The site on this PqqD family protein from Pseudomonadota posed a mixed chemical problem. A binder had to cover nonpolar side chains on helices and a strand, satisfy exposed backbone groups, and accommodate acidic residues that are costly to strip of water. The binder was a nanobody, numbered here sequentially along its chain, as was the target. All structures and outcomes were computed, and none was measured.

Target: MTCISVRPADGRFLVLSPVWPGEDASVLFDRNSGDYWVITPPARALVQHLVDAARPLPMAELQKHATPPDSPNTSLMIEELSALGILAMG

Starting nanobody: QVQLVESGGGLVQAGGSLRLSCAASGRTISDYAIGWFRQAPGKEREIVGAIDAGGGRTYYADSVRGRVTISRDYAQNTVYLQMNSLKPEDTAVYYCAALSVVLIPRYVSESNARYWGQGTQVTVSS

Predicted structure:
Amino acid sequence: MTCISVRPADGRFLVLSPVWPGEDASVLFDRNSGDYWVITPPARALVQHLVDAARPLPMAELQKHATPPDSPNTSLMIEELSALGILAMG
Amino acid sequence: QVQLVESGGGLVQAGGSLRLSCAASGRTISDYAIGWFRQAPGKEREIVGAIDAGGGRTYYADSVRGRVTISRDYAQNTVYLQMNSLKPEDTAVYYCAALSVVLIPRYVSESNARYWGQGTQVTVSS
């Protein structure tokens, strides 16, 4: 059983745009800092799931809800989002 | 750890073609957006183009648009840069980089690169 949980980084108020049909991309926006990122649909789905949950989620749950489920790059997405200061792992 | 090795550089006549390869070891690079960059002597390194982690989308800098193609070979864990109609201005050291699994390639910069290759020299003579 992994003890790692994932949440938005402290001080973030994350909001997501819809996926743009012609670009297959979405904007992730932090209302508190004004920072934004243009992200892939899988990354959008991951972040949206965390935002909707409104609580820390286990890594295993995030991997199960990835699109596609158990995507081999889910942990890499979380690591990168953490390195960007968007998510935190605890 | 990912180690990236570029190959395929060399001397080519103006108007010619060249295919560069970016081979990875250690971890599959199919999870990463891959960028190609180049640096001419005395100039800043600049993006040539990129391919997203999913492999369906590509981006090309205006200076090379229409002359280059980026593709992946998943079985060989390799990304290619096909360059056609080469000009002396294309002379540079070319680098591949594993950029991002979350960011759209056209919006990434070299500051987002996680792993870099050593570079391969391309020289285009007139």

In the starting model, the binder's CDR3 loop made most of the contacts. Its Ser100 and Val101 hydrogen-bonded to target Glu80, Val101 and Val102 lay against the target's helices, and Leu103 met target Trp37. Binder Val102 and Ile104 paired backbone to backbone with target Thr40 and Val38, respectively.

## Variant 1: Val101 to Phe

Phenylalanine in place of binder Val101 tended to worsen predicted binding. Valine had fitted against target Leu76, Met77 and Glu80, whereas the variant could not be placed reliably. The ring may have been too bulky, and valine stayed.

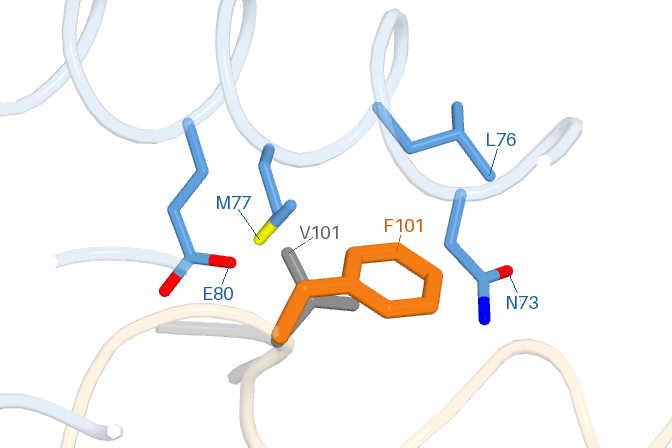
Phenylalanine (orange) in place of binder Val101 (gray), with target Asn73, Leu76, Met77 and Glu80 (blue). Throughout, dashed lines are the polar contacts of just the one model drawn; the text goes by what most predictions agree on, which may be fewer bonds.

## Variant 2: Ile29 to Phe

Against the starting design, phenylalanine in place of Ile29 was predicted to make a better binder. Neither side chain at this CDR1 position kept steady contact with the target. Nearby, binder Thr28 came to rest on target Leu76, while binder Arg57 stopped leaning on target Glu23. The benefit was probably indirect, perhaps through the shape of CDR1. The swap was carried forward.

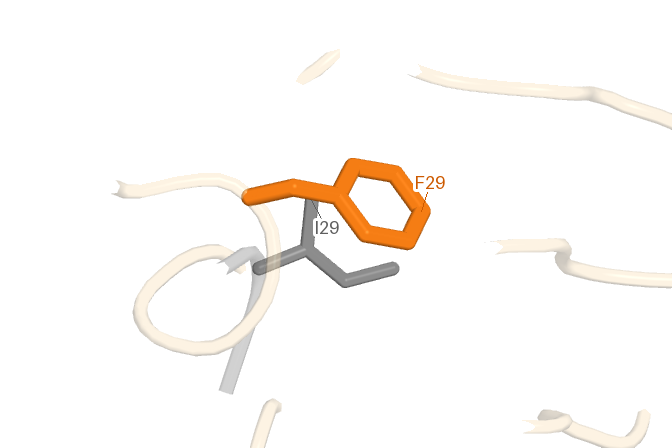
Phenylalanine in place of binder Ile29, with no target residue close enough to draw.

## Variant 3: Val101 to Phe

When phenylalanine in place of Val101 was tested on the Phe29 binder, it came out far behind in predicted binding. Valine had nestled among target Pro72, Leu76, Met77 and Glu80. The variant again had no dependable pose, which suggested little spare room there, and it was dropped.

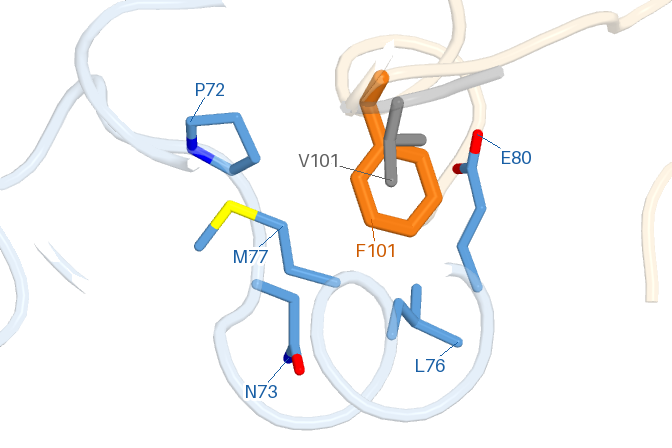
Phenylalanine in place of binder Val101, beside target Pro72, Leu76, Met77 and Glu80.

## Variant 4: Leu103 to Phe

Phenylalanine in place of Leu103 in the binder weakened modelled binding. The ring kept leucine's contacts with target Trp37 and Leu84 and added Ile39. However, binder Ile104 lost its backbone hydrogen bond to target Val38, and binder Thr28 and Val102 lost contacts with the target helix. Making room for the ring seemed to cost more than it returned, and leucine stayed.

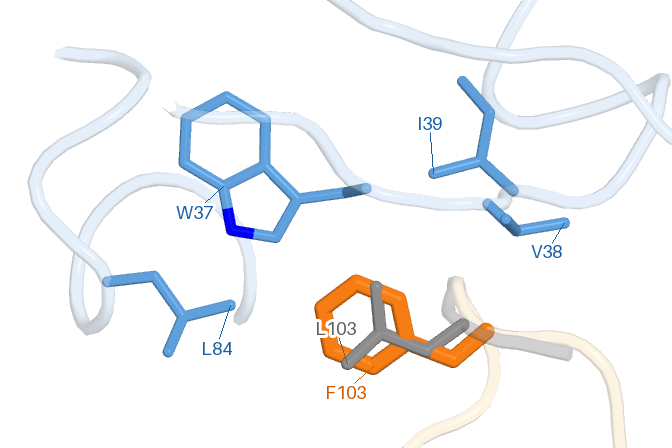
Phenylalanine in place of binder Leu103, with target Trp37, Val38, Ile39 and Leu84.

## Variant 5: Tyr32 to Lys

Lysine in place of binder Tyr32, in CDR1, tended to lower predicted affinity. Tyrosine had rested on target Leu76, but lysine found no lasting partner, and binder Thr28 and Asp31 also left that leucine. New hydrogen bonds elsewhere, to target Glu23, Thr40 and Glu80, apparently did not compensate. Tyrosine was retained.

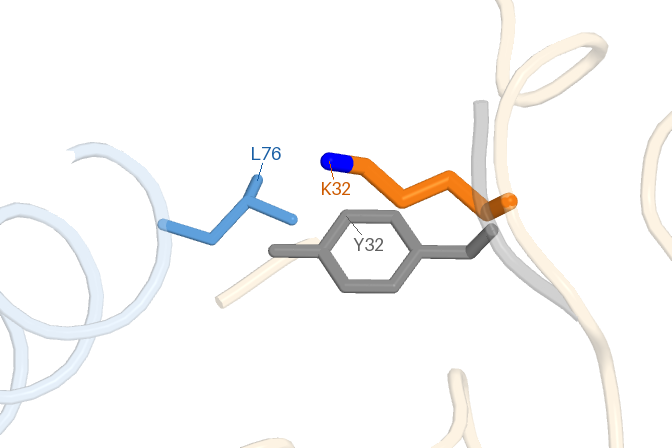
Lysine in place of binder Tyr32 near target Leu76, with the old binder overlaid on the new pose.

## Variant 6: Ile104 to Tyr

Against the best design so far, tyrosine in place of Ile104 was predicted to make a far better binder. This CDR3 residue kept its backbone bond to target Val38 and its contacts with Ala25, Val38, Ile39 and Thr40. It now also touched and hydrogen-bonded to target Asp24, while binder Arg57 reached target Pro41. A broad ring with a polar tip plausibly suited a nonpolar strand bordered by an acidic loop. Tyr104 was carried forward alongside Phe29.

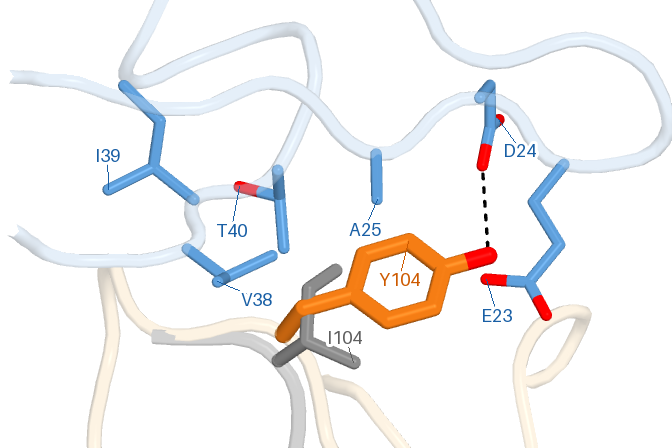
Tyrosine in place of binder Ile104, with target Asp24, Ala25, Val38, Ile39 and Thr40.

## Variant 7: Leu103 to Phe

Tested on the Tyr104 binder, phenylalanine in place of Leu103 fell far behind in computed binding. It kept target Trp37 and added Leu84, and binder Arg106 and Arg114 formed salt bridges. Yet binder Tyr104 lost its hydrogen bond to target Asp24 and its contact with Ile39. The ring again appeared to disturb its neighbor, and the swap was discarded.

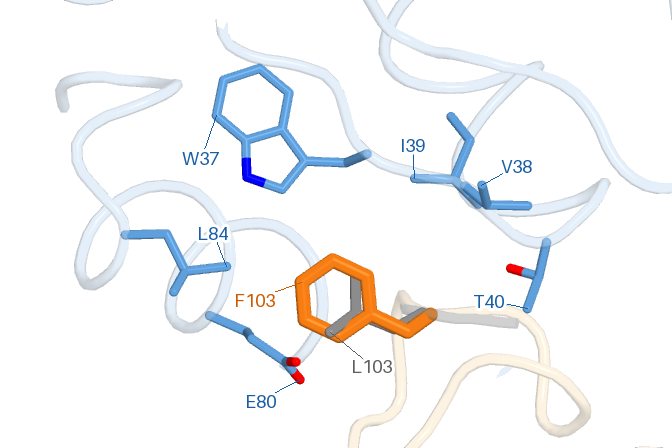
Phenylalanine in place of binder Leu103, among target Trp37, Ile39, Glu80 and Leu84.

## Variant 8: Tyr32 to Leu

Leucine in place of Tyr32 in the binder weakened predicted binding and was not kept. Tyrosine by now only grazed target Leu76, and leucine made no persistent contact, although binder Leu103 gained target Leu84. These small shifts did not explain the loss. Taken with the lysine variant, the outcome suggested that the ring helped support the binder's loops.

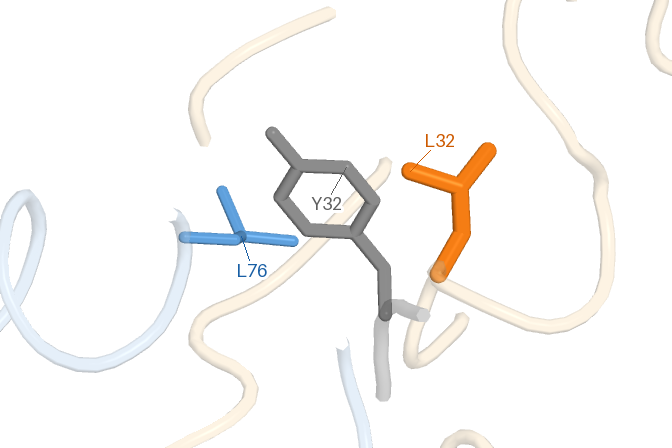
Leucine in place of binder Tyr32, near target Leu76.

## Variant 9: Pro105 to Leu

Leucine in place of binder Pro105, in CDR3, tended to worsen modelled binding. Neither residue engaged the target steadily. Next door, binder Tyr104 shifted to target Glu23, giving up its hydrogen bond to Asp24 and its contact with Thr40. Proline's restricted backbone may have aimed the tyrosine, and it was retained.

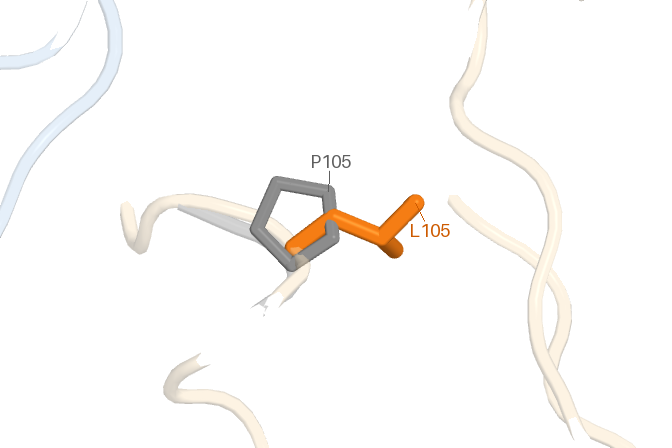
Leucine in place of binder Pro105, with no target residue near enough to show.

## Variant 10: Tyr104 to Ser

Compared with the best design so far, serine in place of Tyr104 was predicted to leave a poorer binder. Serine still touched target Val38 and paired with its backbone, but no longer reached Asp24, Ala25, Ile39 or Thr40. New polar links from binder Arg106 and Tyr107 to target Glu23 seemingly could not replace that coverage. Tyrosine stayed.

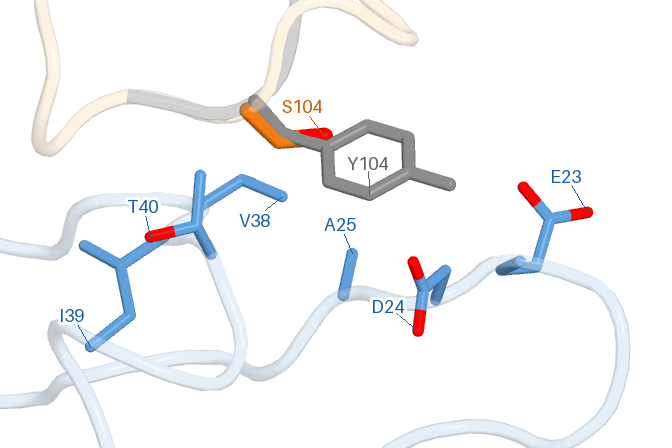
Serine in place of binder Tyr104, with target Glu23, Asp24, Val38 and Thr40.

## Variant 11: Tyr104 to Ala

When alanine in place of binder Tyr104 was modelled, it came out far behind the best design so far and was set aside. Like serine, it held only target Val38, so backbone pairing alone appeared insufficient to match tyrosine. The contacts at this position did not explain why the drop was larger than with serine.

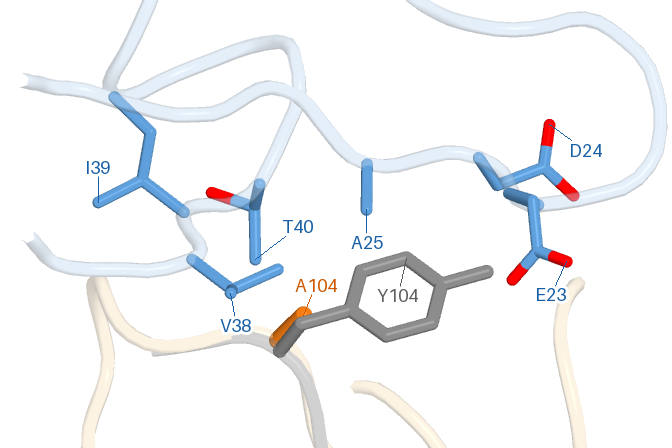
Alanine in place of binder Tyr104, with target Asp24, Ala25, Val38 and Ile39.

## Variant 12: Asp31 to Ala

Alanine in place of Asp31 in the binder's CDR1 reduced expected affinity. Aspartate had leaned on target Leu76, whereas alanine merely brushed Pro72, Asn73 and Leu76. Either the shorter reach or the missing charge could have mattered. Aspartate was kept.

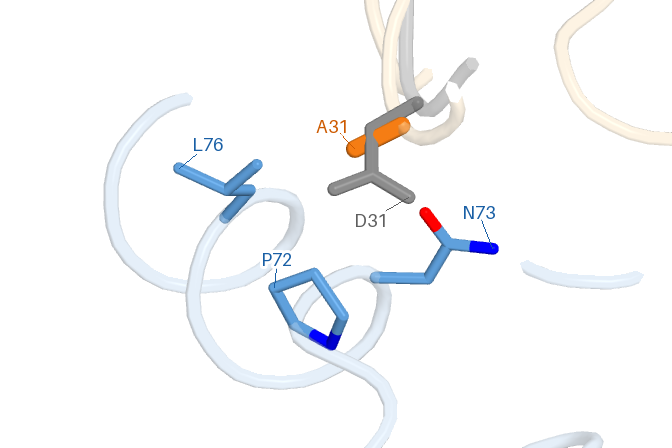
Alanine in place of binder Asp31, near target Pro72, Asn73 and Leu76.

## Variant 13: Ser100 to Arg

Arginine in place of binder Ser100 sharply worsened predicted binding. Serine had hydrogen-bonded to target Glu80, while arginine lay against it without forming a salt bridge. Binder Val101 and Val102 gained backbone hydrogen bonds, but binder Arg57 lost target Pro41. A short hydroxyl seemed better placed for this carboxylate than a long cation, and serine stayed.

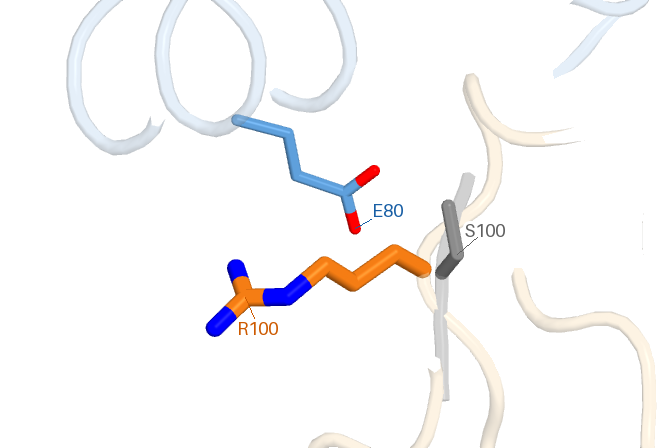
Arginine in place of binder Ser100, beside target Glu80.

## Variant 14: Val102 to Tyr

Against the best design so far, tyrosine in place of Val102 was predicted to give a far poorer binder. Valine had sat among target Ala43, Met77, Glu80 and Leu81, with its backbone bonded to Thr40. No trustworthy pose emerged for the variant, so crowding in this recess was only an inference. Valine was retained.

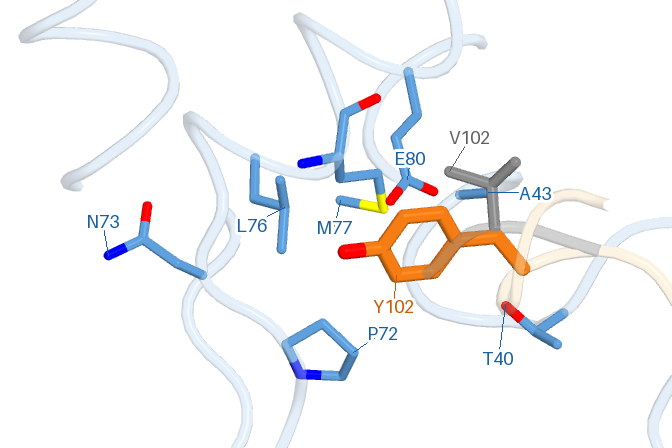
Tyrosine in place of binder Val102, with target Thr40, Ala43, Met77 and Glu80.

## Variant 15: Tyr104 to Arg

When arginine in place of binder Tyr104 was tested, its predicted binding trailed the best design so far by a wide margin. Arginine formed a salt bridge with target Asp24 and hydrogen-bonded to its backbone, but lost Ile39, and binder Arg57 left target Pro41. Charge pairing, which competes with water, probably could not repay the loss of the ring. The swap was dropped.

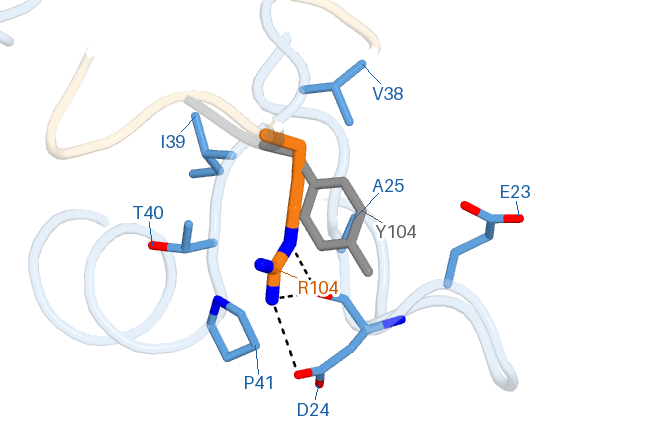
Arginine in place of binder Tyr104, with target Asp24, Val38, Ile39 and Pro41.

## Variant 16: Tyr104 to Lys

Lysine in place of Tyr104 in the binder greatly weakened computed binding. It too made a salt bridge with target Asp24 and kept the backbone pairing, but its side chain covered neither Val38 nor Ile39. Despite contacts gained elsewhere, a slender, flexible cation seemed a poor substitute on this strand. Tyrosine remained.

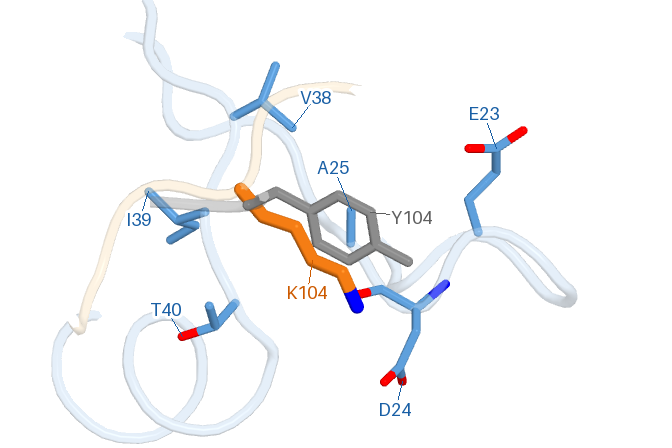
Lysine in place of binder Tyr104, with target Asp24, Ala25, Val38 and Ile39.

## Variant 17: Asp31 to Leu

Leucine in place of binder Asp31 made modelled binding much worse and was not adopted. It kept target Leu76 and added Pro72 and Asn73, while binder Arg106 paired with target Glu23. These gains did not account for the outcome. Since alanine had also fallen behind, the position may have preferred a polar or charged group.

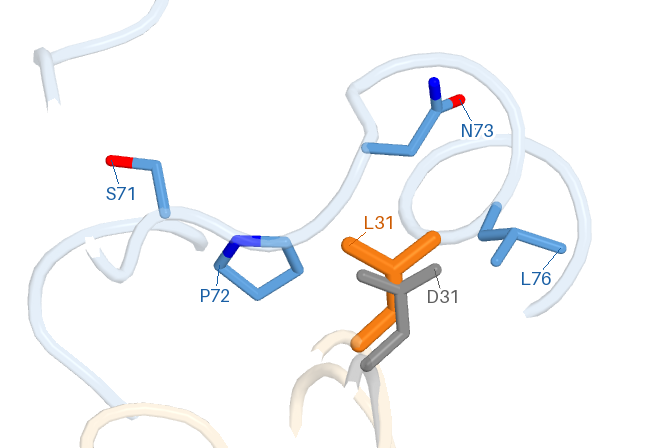
Leucine in place of binder Asp31, with target Ser71, Pro72, Asn73 and Leu76.

## Variant 18: Tyr107 to Leu

Relative to the best design so far, leucine in place of Tyr107 was predicted to leave a much poorer binder. Both CDR3 side chains touched target Val38. With leucine, however, binder Tyr104 traded its hydrogen bond to target Asp24 and its Thr40 contact for Glu23, as in the Pro105 swap. Tyr107 may have helped position Tyr104, and it stayed.

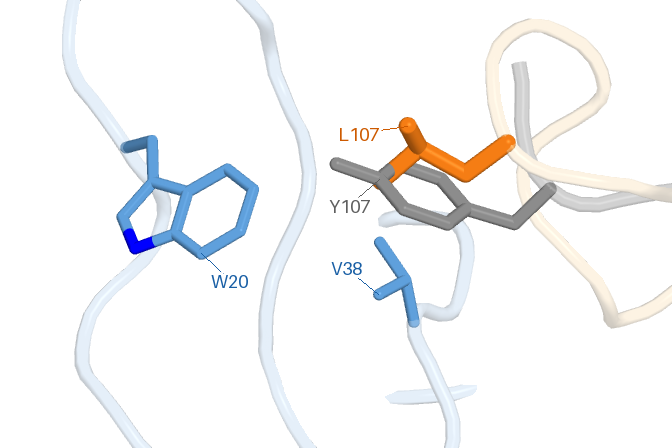
Leucine in place of binder Tyr107, with target Trp20 and Val38.

## The resulting design

The best design overall carried phenylalanine in place of Ile29 and tyrosine in place of Ile104. It was predicted to bind far better than the starting nanobody, with moderate confidence in the modelled interface.

Final nanobody: QVQLVESGGGLVQAGGSLRLSCAASGRTFSDYAIGWFRQAPGKEREIVGAIDAGGGRTYYADSVRGRVTISRDYAQNTVYLQMNSLKPEDTAVYYCAALSVVLYPRYVSESNARYWGQGTQVTVSS

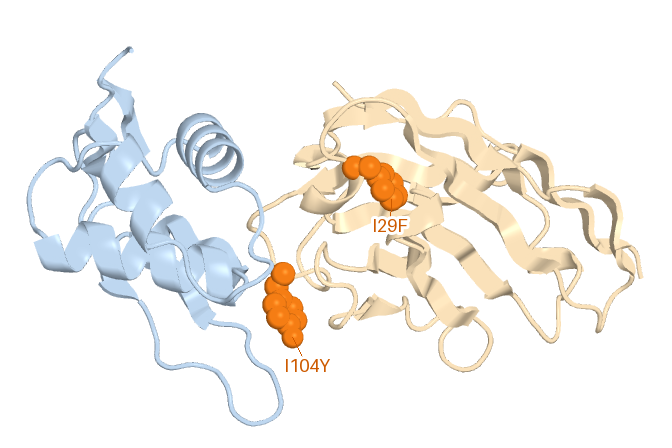
The whole final complex, with the target pale blue, the binder pale orange, and the changed side chains Phe29 and Tyr104 as orange spheres.

The predictions favored an interface carried by binder positions 100 to 104, with backbone pairing to target Val38 and Thr40. They preferred a small hydrogen-bond donor at 100 for target Glu80, compact valines at 101 and 102 against the helices, and leucine over phenylalanine at 103 beside target Trp37. At 104 they favored tyrosine, which both covered the strand and hydrogen-bonded to target Asp24. Around this core, the models preferred binder Phe29, Asp31, Tyr32, Pro105 and Tyr107, possibly in part for holding the loops in shape.

The predictions argued against aromatic bulk at binder positions 101 to 103, very small side chains at 104, and nonpolar replacements at 31. They also disfavored long cations at 100 and 104, even with an acidic target residue within reach.